The target was a DUF2441 domain-containing protein from Burkholderiaceae.

Target sequence: MARYFHVDRRARFVAGQAVELSRPDLAAVPDLAQHFNGLFPAGVSAHGMQYLNLDVKAGNGEPATELIWEYVRRAHFPDRPSRFTATCAWRDLDEARAWRSRAGMPNAKIWTLGAAEGFIANMSLLHVGTSTLRASQFAHAYWAGEQGPELDGMPPPCWEVLLCGPITVGDEV

Starting nanobody, numbered sequentially along the chain: QVQLQESGGGLVQPGGSLRLSCAASGSILRDYEVGWYRQPPGKQREWVATIVGELFKEYADSVKGRFAISRDNAKNTVYLQMNDLKPEDTAVYYCNADERFGDSWGQGTQVTVSS

The predicted pose of the binder on its target:
Amino acid sequence: MARYFHVDRRARFVAGQAVELSRPDLAAVPDLAQHFNGLFPAGVSAHGMQYLNLDVKAGNGEPATELIWEYVRRAHFPDRPSRFTATCAWRDLDEARAWRSRAGMPNAKIWTLGAAEGFIANMSLLHVGTSTLRASQFAHAYWAGEQGPELDGMPPPCWEVLLCGPITVGDEV
Amino acid sequence: QVQLQESGGGLVQPGGSLRLSCAASGSILRDYEVGWYRQPPGKQREWVATIVGELFKEYADSVKGRFAISRDNAKNTVYLQMNDLKPEDTAVYYCNADERFGDSWGQGTQVTVSS
């Protein structure tokens, strides 16, 4: 088990809790329920619940970007953990604090998480470029665990960890 | 940046009902994960309920079966229907809208459950 740091933007963690996957209530829409169960038979993370249930065009297209990344993963990198079932974390507290500040959440609590070794990827690549071909290139670099192309205006690399499997919430830091 | 205003709080007897409203301006609440939180006297803020899109609602165990979260997109408003209120539900209730670059909180509305 390794120790990671998670910014609890939803303010819902308590010490000692296991992080669980969940399912939307789709009883009124059984064809959509069948589709969801085909994609995510074990359920999804809190991240997955948010982005599967938001309008595809919400914000600056972040839900669409998440979906592009997932289908690139399924097609080319099927052994990587899905962002829809993983918990995002950081390997070190200073990185978690820096991300919290850049994300505009200065009051969000940071928790330690205990988990198996996760997949490390450059979350700066989730910027959908100016073309669909560029977005596809960024998605491939992300799932390969690479920094990606060096382009003008790209933010510095931001190395997140995708955690899956048993995750235990430790102490607030 | 979305701006949030809670309303509908007040004094109610045990067993009574209230409906809280979270009205938004500056952005459309449909595009957010929206939550209700409460801060009881002398305690830390705690999560109550969440709505995302049309299909996902979740509740804290302490309020399941008594509280219902909903959204009216035409009014850009999220509601918390609170039934069978108990003294332990006394708190300032806040709504929160969460998205990619942080969150927005309202000013809160006081709910007091007392005989």

Every structure and every effect on binding here was predicted by computation, and none was measured.

The first candidate changed L to Y at position 55, in the binder's CDR2, and predicted binding was better. Leucine had rested against the target's L26 and V29. Tyrosine kept both and also reached L32, so the longer aromatic side chain probably covered this hydrophobic patch more fully. This became the parent sequence.

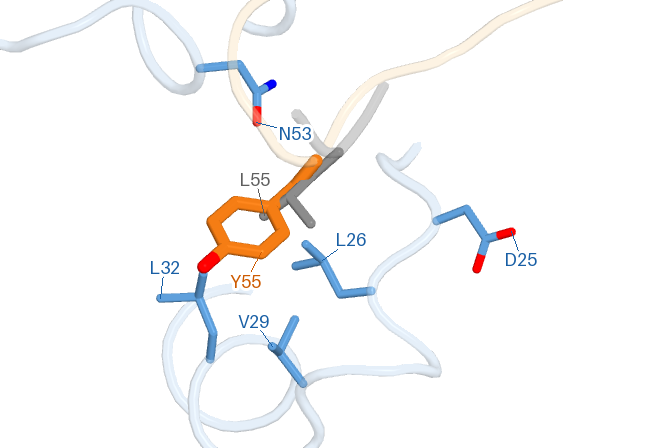
L to Y at position 55 near target D25, L26, V29, L32 and N53, with the old side chain gray, the new one orange and target residues blue. These views use one predicted model apiece and draw its polar contacts as dashes; only those that persist from model to model count as bonds in the text.

Following E to R at position 54, also in CDR2, the modelled complex showed severely impaired binding. Glutamate had only grazed the target's N53, yet with arginine the binder could not be placed reliably. Reversing the charge against a target surface rich in arginines may have mattered, but the contacts offered no explanation.

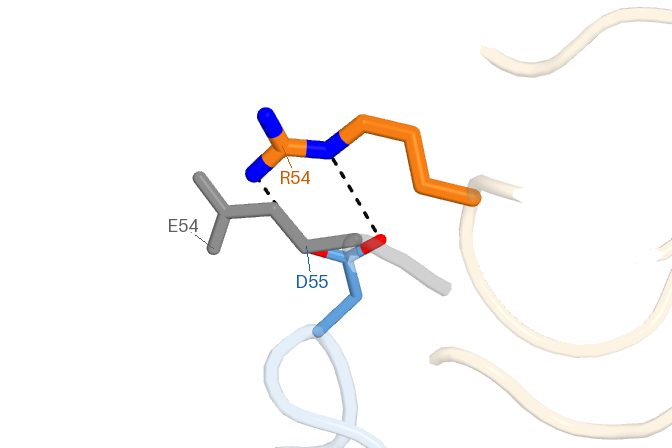
E to R at position 54, with target D55.

The next candidate paired D to E at position 31, in CDR1, with G to D at position 53, in CDR2, and was expected to lower affinity sharply. Binder D31 had lain against target A58, and G53 had just brushed target N53. No dependable complex emerged. Replacing glycine can strain a tight turn, though either substitution could have been responsible.

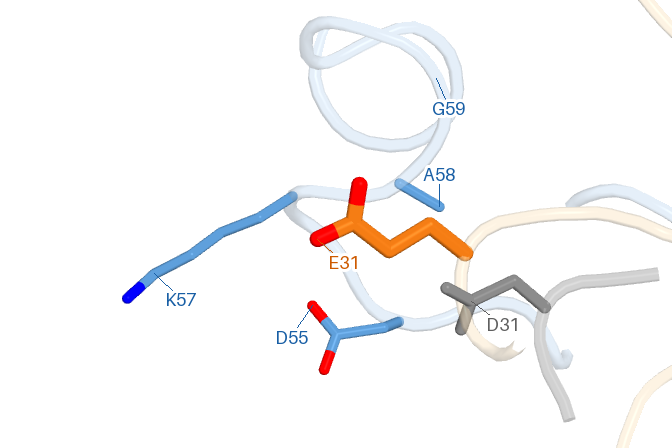
D to E at position 31, with target D55, K57, A58 and G59.

Under D to W at position 31 and D to E at position 98, in CDR3, predicted affinity fell steeply. Tryptophan still met target A58, and glutamate extended the old salt bridge with target R9 to R10 as well. But the binder shifted, and its framework Y37 lost a hydrogen bond to the R10 backbone. Extra salt bridges evidently did not guarantee a better fit.

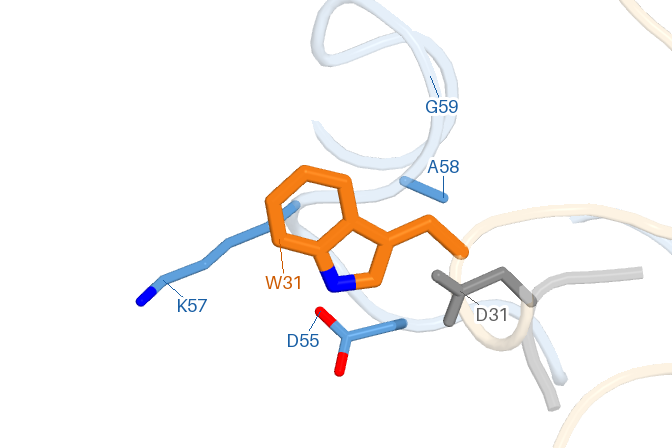
D to W at position 31, with target D55, K57, A58 and G59.

V to Y at position 52 with F to L at position 56, both in CDR2, seemed to hurt predicted binding badly. Valine had nestled against the target's Q50, N53 and L54, and phenylalanine against P24, M49 and N53. The new binder found no convincing placement. Tyrosine may have been too large for the valine's space, but the two effects could not be separated.

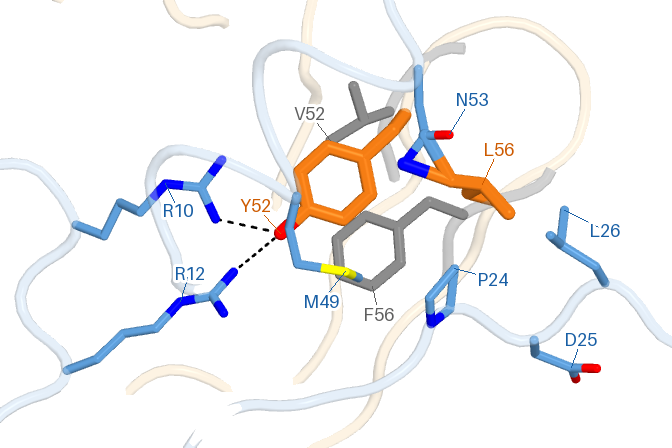
V to Y at position 52 and F to L at position 56, with target R10, R12, P24, D25, L26, M49 and N53.

Then came F to Y at position 56 and D to N at position 98, and the modelled hold on the target was tighter. Tyrosine kept only M49 of the phenylalanine's partners. Asparagine traded the salt bridge with target R9 for hydrogen bonds to R9 and Q50, and its backbone also bonded to Q50. Nearby, binder Y55 gained a backbone hydrogen bond with target D25. Neither substitution could take sole credit, and both entered the parent sequence.

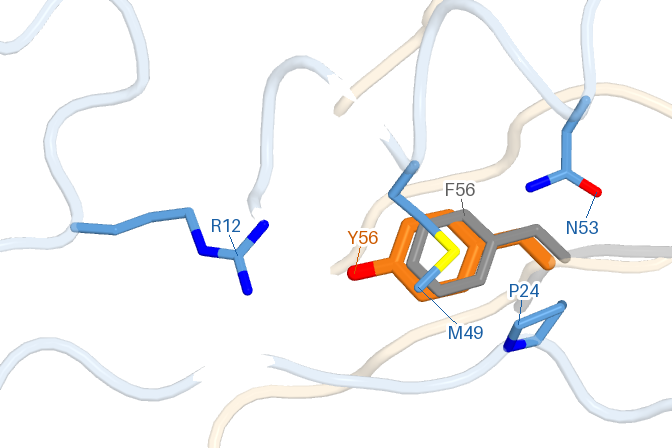
F to Y at position 56, with target R12, P24, M49 and N53.

Under Y to L at position 32, in CDR1, and V to Q at position 52, predicted binding was far worse. Binder Y32 had made only glancing contact with target L54, whereas V52 was closely packed. No reliable complex formed. A longer, polar glutamine might have fitted poorly there, although the loss of the tyrosine could also have contributed.

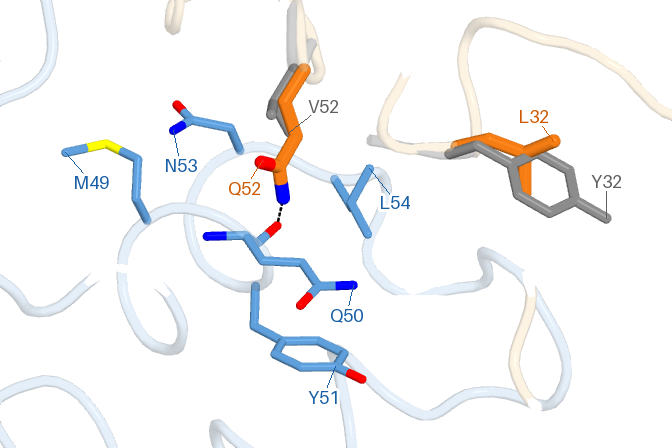
V to Q at position 52 and Y to L at position 32, with target M49, Q50, Y51, N53 and L54.

Following F to W at position 101, in CDR3, the complex showed essentially unchanged predicted binding. Phenylalanine had hardly reached target A103, while tryptophan lay against W99, R102 and M123. Why this broader contact brought no gain was unclear, and the parent sequence stayed as it was.

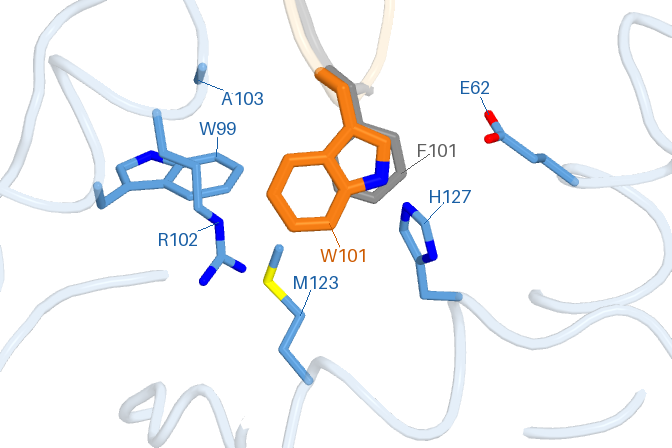
F to W at position 101, with target E62, W99, R102, A103, M123 and H127.

Y to H at position 32 was expected to leave affinity largely intact. Histidine skimmed target L54 just as tyrosine had, although binder N98 lost its backbone hydrogen bond to Q50. Either ring seemed acceptable at this edge of the interface, and tyrosine stayed.

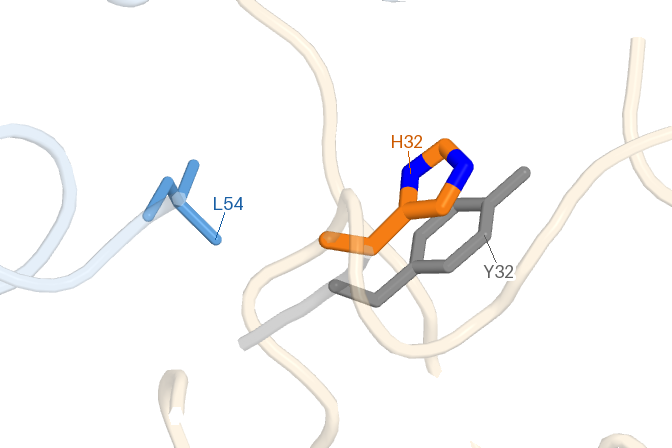
Y to H at position 32, with target L54.

Under E to F at position 58, in CDR2, and N to D at position 98, computed affinity dropped greatly. Phenylalanine gave up the salt bridge with target R12 and scarcely touched it. Aspartate regained a salt bridge with R9, but the bonds to Q50 disappeared, as did binder D103's own bridge to R9. Binder E33 picked up R12, apparently without making good these losses.

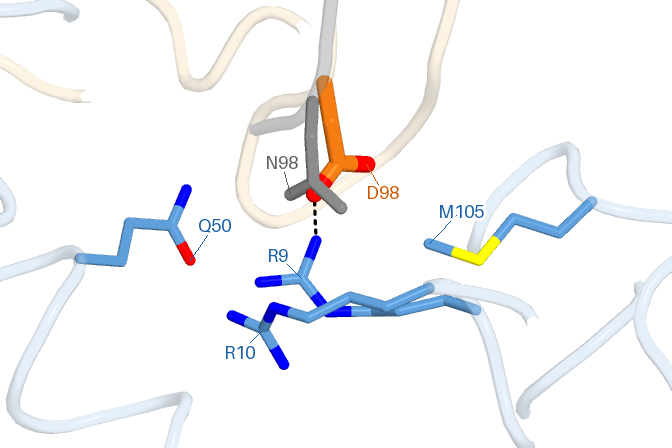
N to D at position 98, with target R9, R10, Q50 and M105.

G to S at position 102, in CDR3, seemed to matter little for predicted binding. Glycine's backbone had hydrogen-bonded to target R9 and A103, and serine merely brushed them. The bond between binder Y55 and target D25 also went, along with D103's bridge to R9. These links appeared dispensable here, but serine offered no advantage and was not kept.

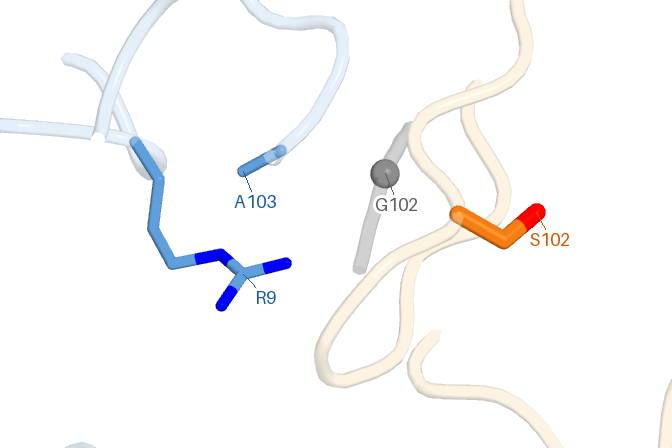
G to S at position 102, with target R9 and A103.

With Y to V at position 55, the binder's predicted grip was looser. Tyrosine had covered the target's L26, V29 and L32 and bonded through its backbone to D25. Valine lost all of this and only grazed N53. It was hydrophobic too, but presumably too short to reach the patch.

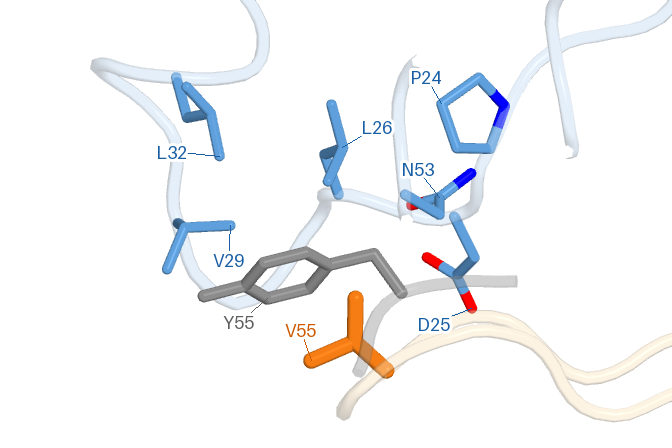
Y to V at position 55, with target P24, D25, L26, V29, L32 and N53.

Under D to F at position 31 and Y to L at position 55, modelled binding was much worse. Phenylalanine kept target A58 and added D55, setting a nonpolar ring against an acidic residue. Leucine retained only L26 of the tyrosine's partners. The first candidate had already favored tyrosine over leucine, so both substitutions may have shared in the loss.

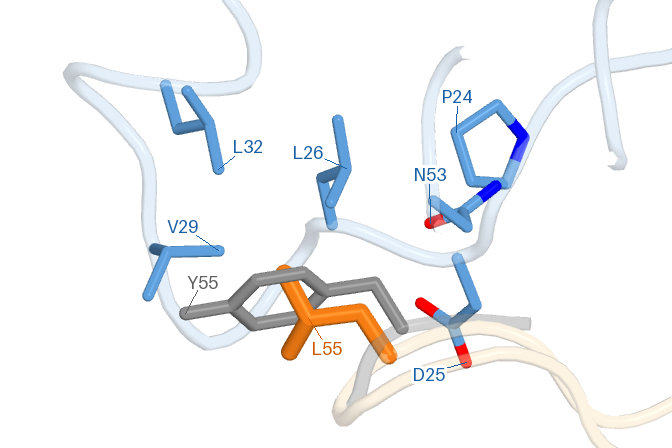
Y to L at position 55, with target P24, D25, L26, V29, L32 and N53.

Following V to E at position 52 and R to K at position 100, in CDR3, predicted binding was heavily impaired. Arginine had formed salt bridges with target E62 and E66, and the new binder had no trustworthy placement. Lysine kept the charge but lacked arginine's broad hydrogen-bonding tip, while glutamate put a charge where valine had packed against target L54. Either could have been costly.

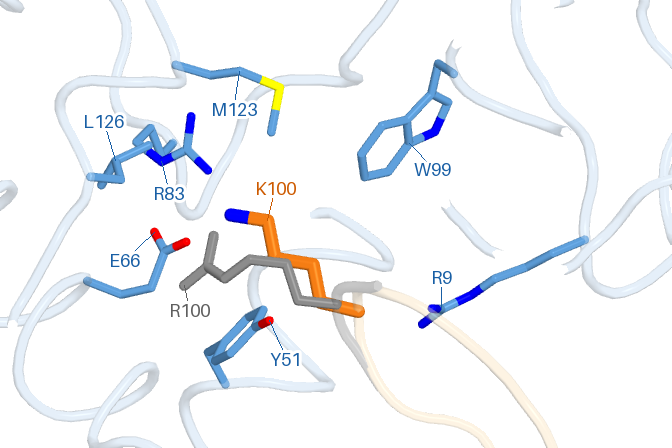
R to K at position 100, with target R9, Y51, E66, R83, W99, M123 and L126.

V to I at position 52 with Y to L at position 55 was expected to leave affinity about the same. Isoleucine kept the target's Q50, N53 and L54 and added M49, while leucine again held only L26. The extra packing may have offset the loss of tyrosine, suggesting that position 52 tolerated a modest, hydrophobic enlargement. Neither substitution was carried forward.

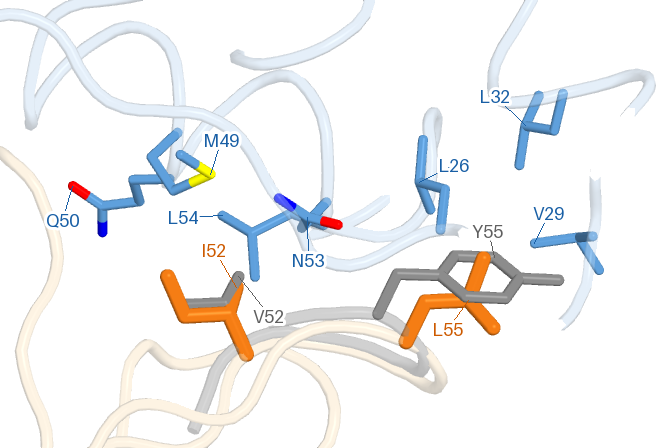
Y to L at position 55 and V to I at position 52, with target L26, V29, L32, M49, Q50, N53 and L54.

Under N to I at position 98 and F to W at position 101, predicted affinity went up. Isoleucine gave up asparagine's side-chain hydrogen bonds but kept the backbone bond to target Q50. Tryptophan, in place of the loosely engaged phenylalanine, now packed against W99, R102, M123, S124 and H127, and hydrogen-bonded to H127. Since tryptophan alone had made little difference, isoleucine seemed to be needed, perhaps because it let CDR3 settle differently. This became the parent sequence.

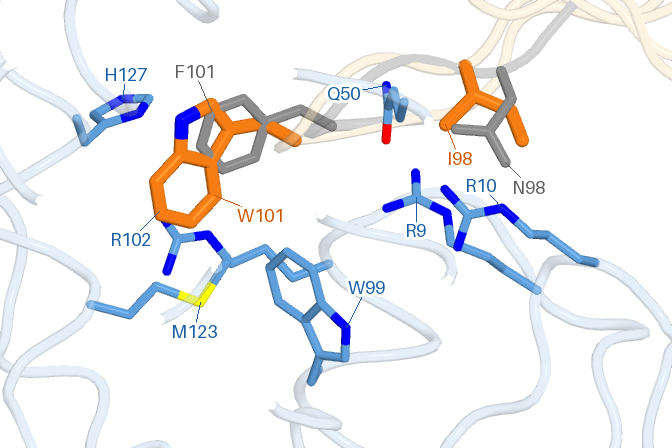
F to W at position 101 and N to I at position 98, with target R9, R10, Q50, W99, R102, M123 and H127.

E to T at position 33, in CDR1, with E to D at position 99, in CDR3, seemed to hurt predicted binding greatly. Threonine gained a hydrogen bond to target Q50 but surrendered the salt bridge with R10. The shorter aspartate lost the hydrogen bond to target N60 while staying near the like-charged E62. Both glutamates may have been valuable for their reach.

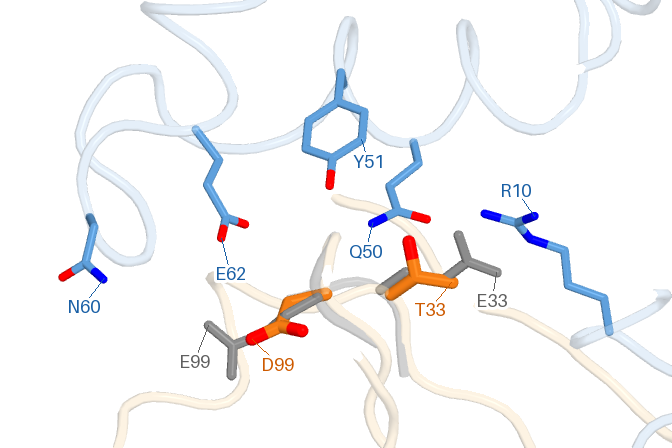
E to D at position 99 and E to T at position 33, with target R10, Q50, Y51, N60 and E62.

With G to W at position 102, the modelled hold was neither appreciably tighter nor looser. Glycine had been only lightly touching target R9 and A103, and tryptophan spread over R102, A103 and G104. However, binder W101 lost R102, and binder D31 and E99 lost hydrogen bonds to target G59 and N60. Gains and losses may have cancelled, and glycine stayed.

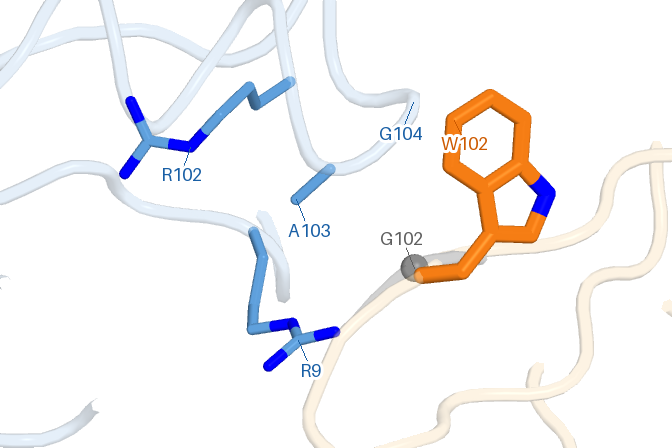
G to W at position 102, with target R9, R102, A103 and G104.

The best design therefore carried Y55, Y56, I98 and W101. It had a confidently modelled interface and was predicted to bind far better than the starting nanobody.

Final sequence: QVQLQESGGGLVQPGGSLRLSCAASGSILRDYEVGWYRQPPGKQREWVATIVGEYYKEYADSVKGRFAISRDNAKNTVYLQMNDLKPEDTAVYYCNAIERWGDSWGQGTQVTVSS

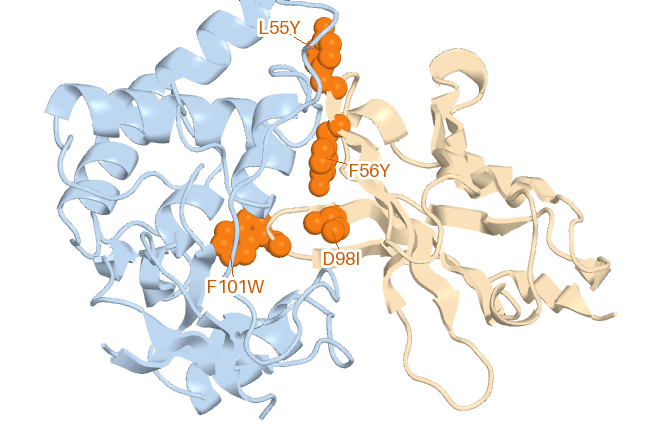
The whole final complex, with the target pale blue, the binder pale orange and the side chains that differ from the start as orange spheres.

Taken together, the predictions favored a large aromatic residue at binder position 55 to cover the target's L26, V29 and L32, and a compact hydrophobic one at 52 against Q50, N53 and L54. They favored an uncharged residue at 98, best seen as isoleucine paired with tryptophan at 101, whose ring lay between the target's W99 and H127. Tyrosine at 56 met target M49, though it was never tested alone.

Around this packing, the favored design matched the target's charges: binder E33, E58 and D103 paired with target R10, R12 and R9, and binder R100 with target E66. Binder positions 32 and 102 allowed some variation without gain.

The predictions argued against arginine at 54 and against shrinking 55 to valine. More tentatively, since these substitutions came in pairs, they also argued against bulky or polar residues at 52, larger residues at 31, aspartate at 53, an acid at 98, and replacing E33, E58, E99 or R100.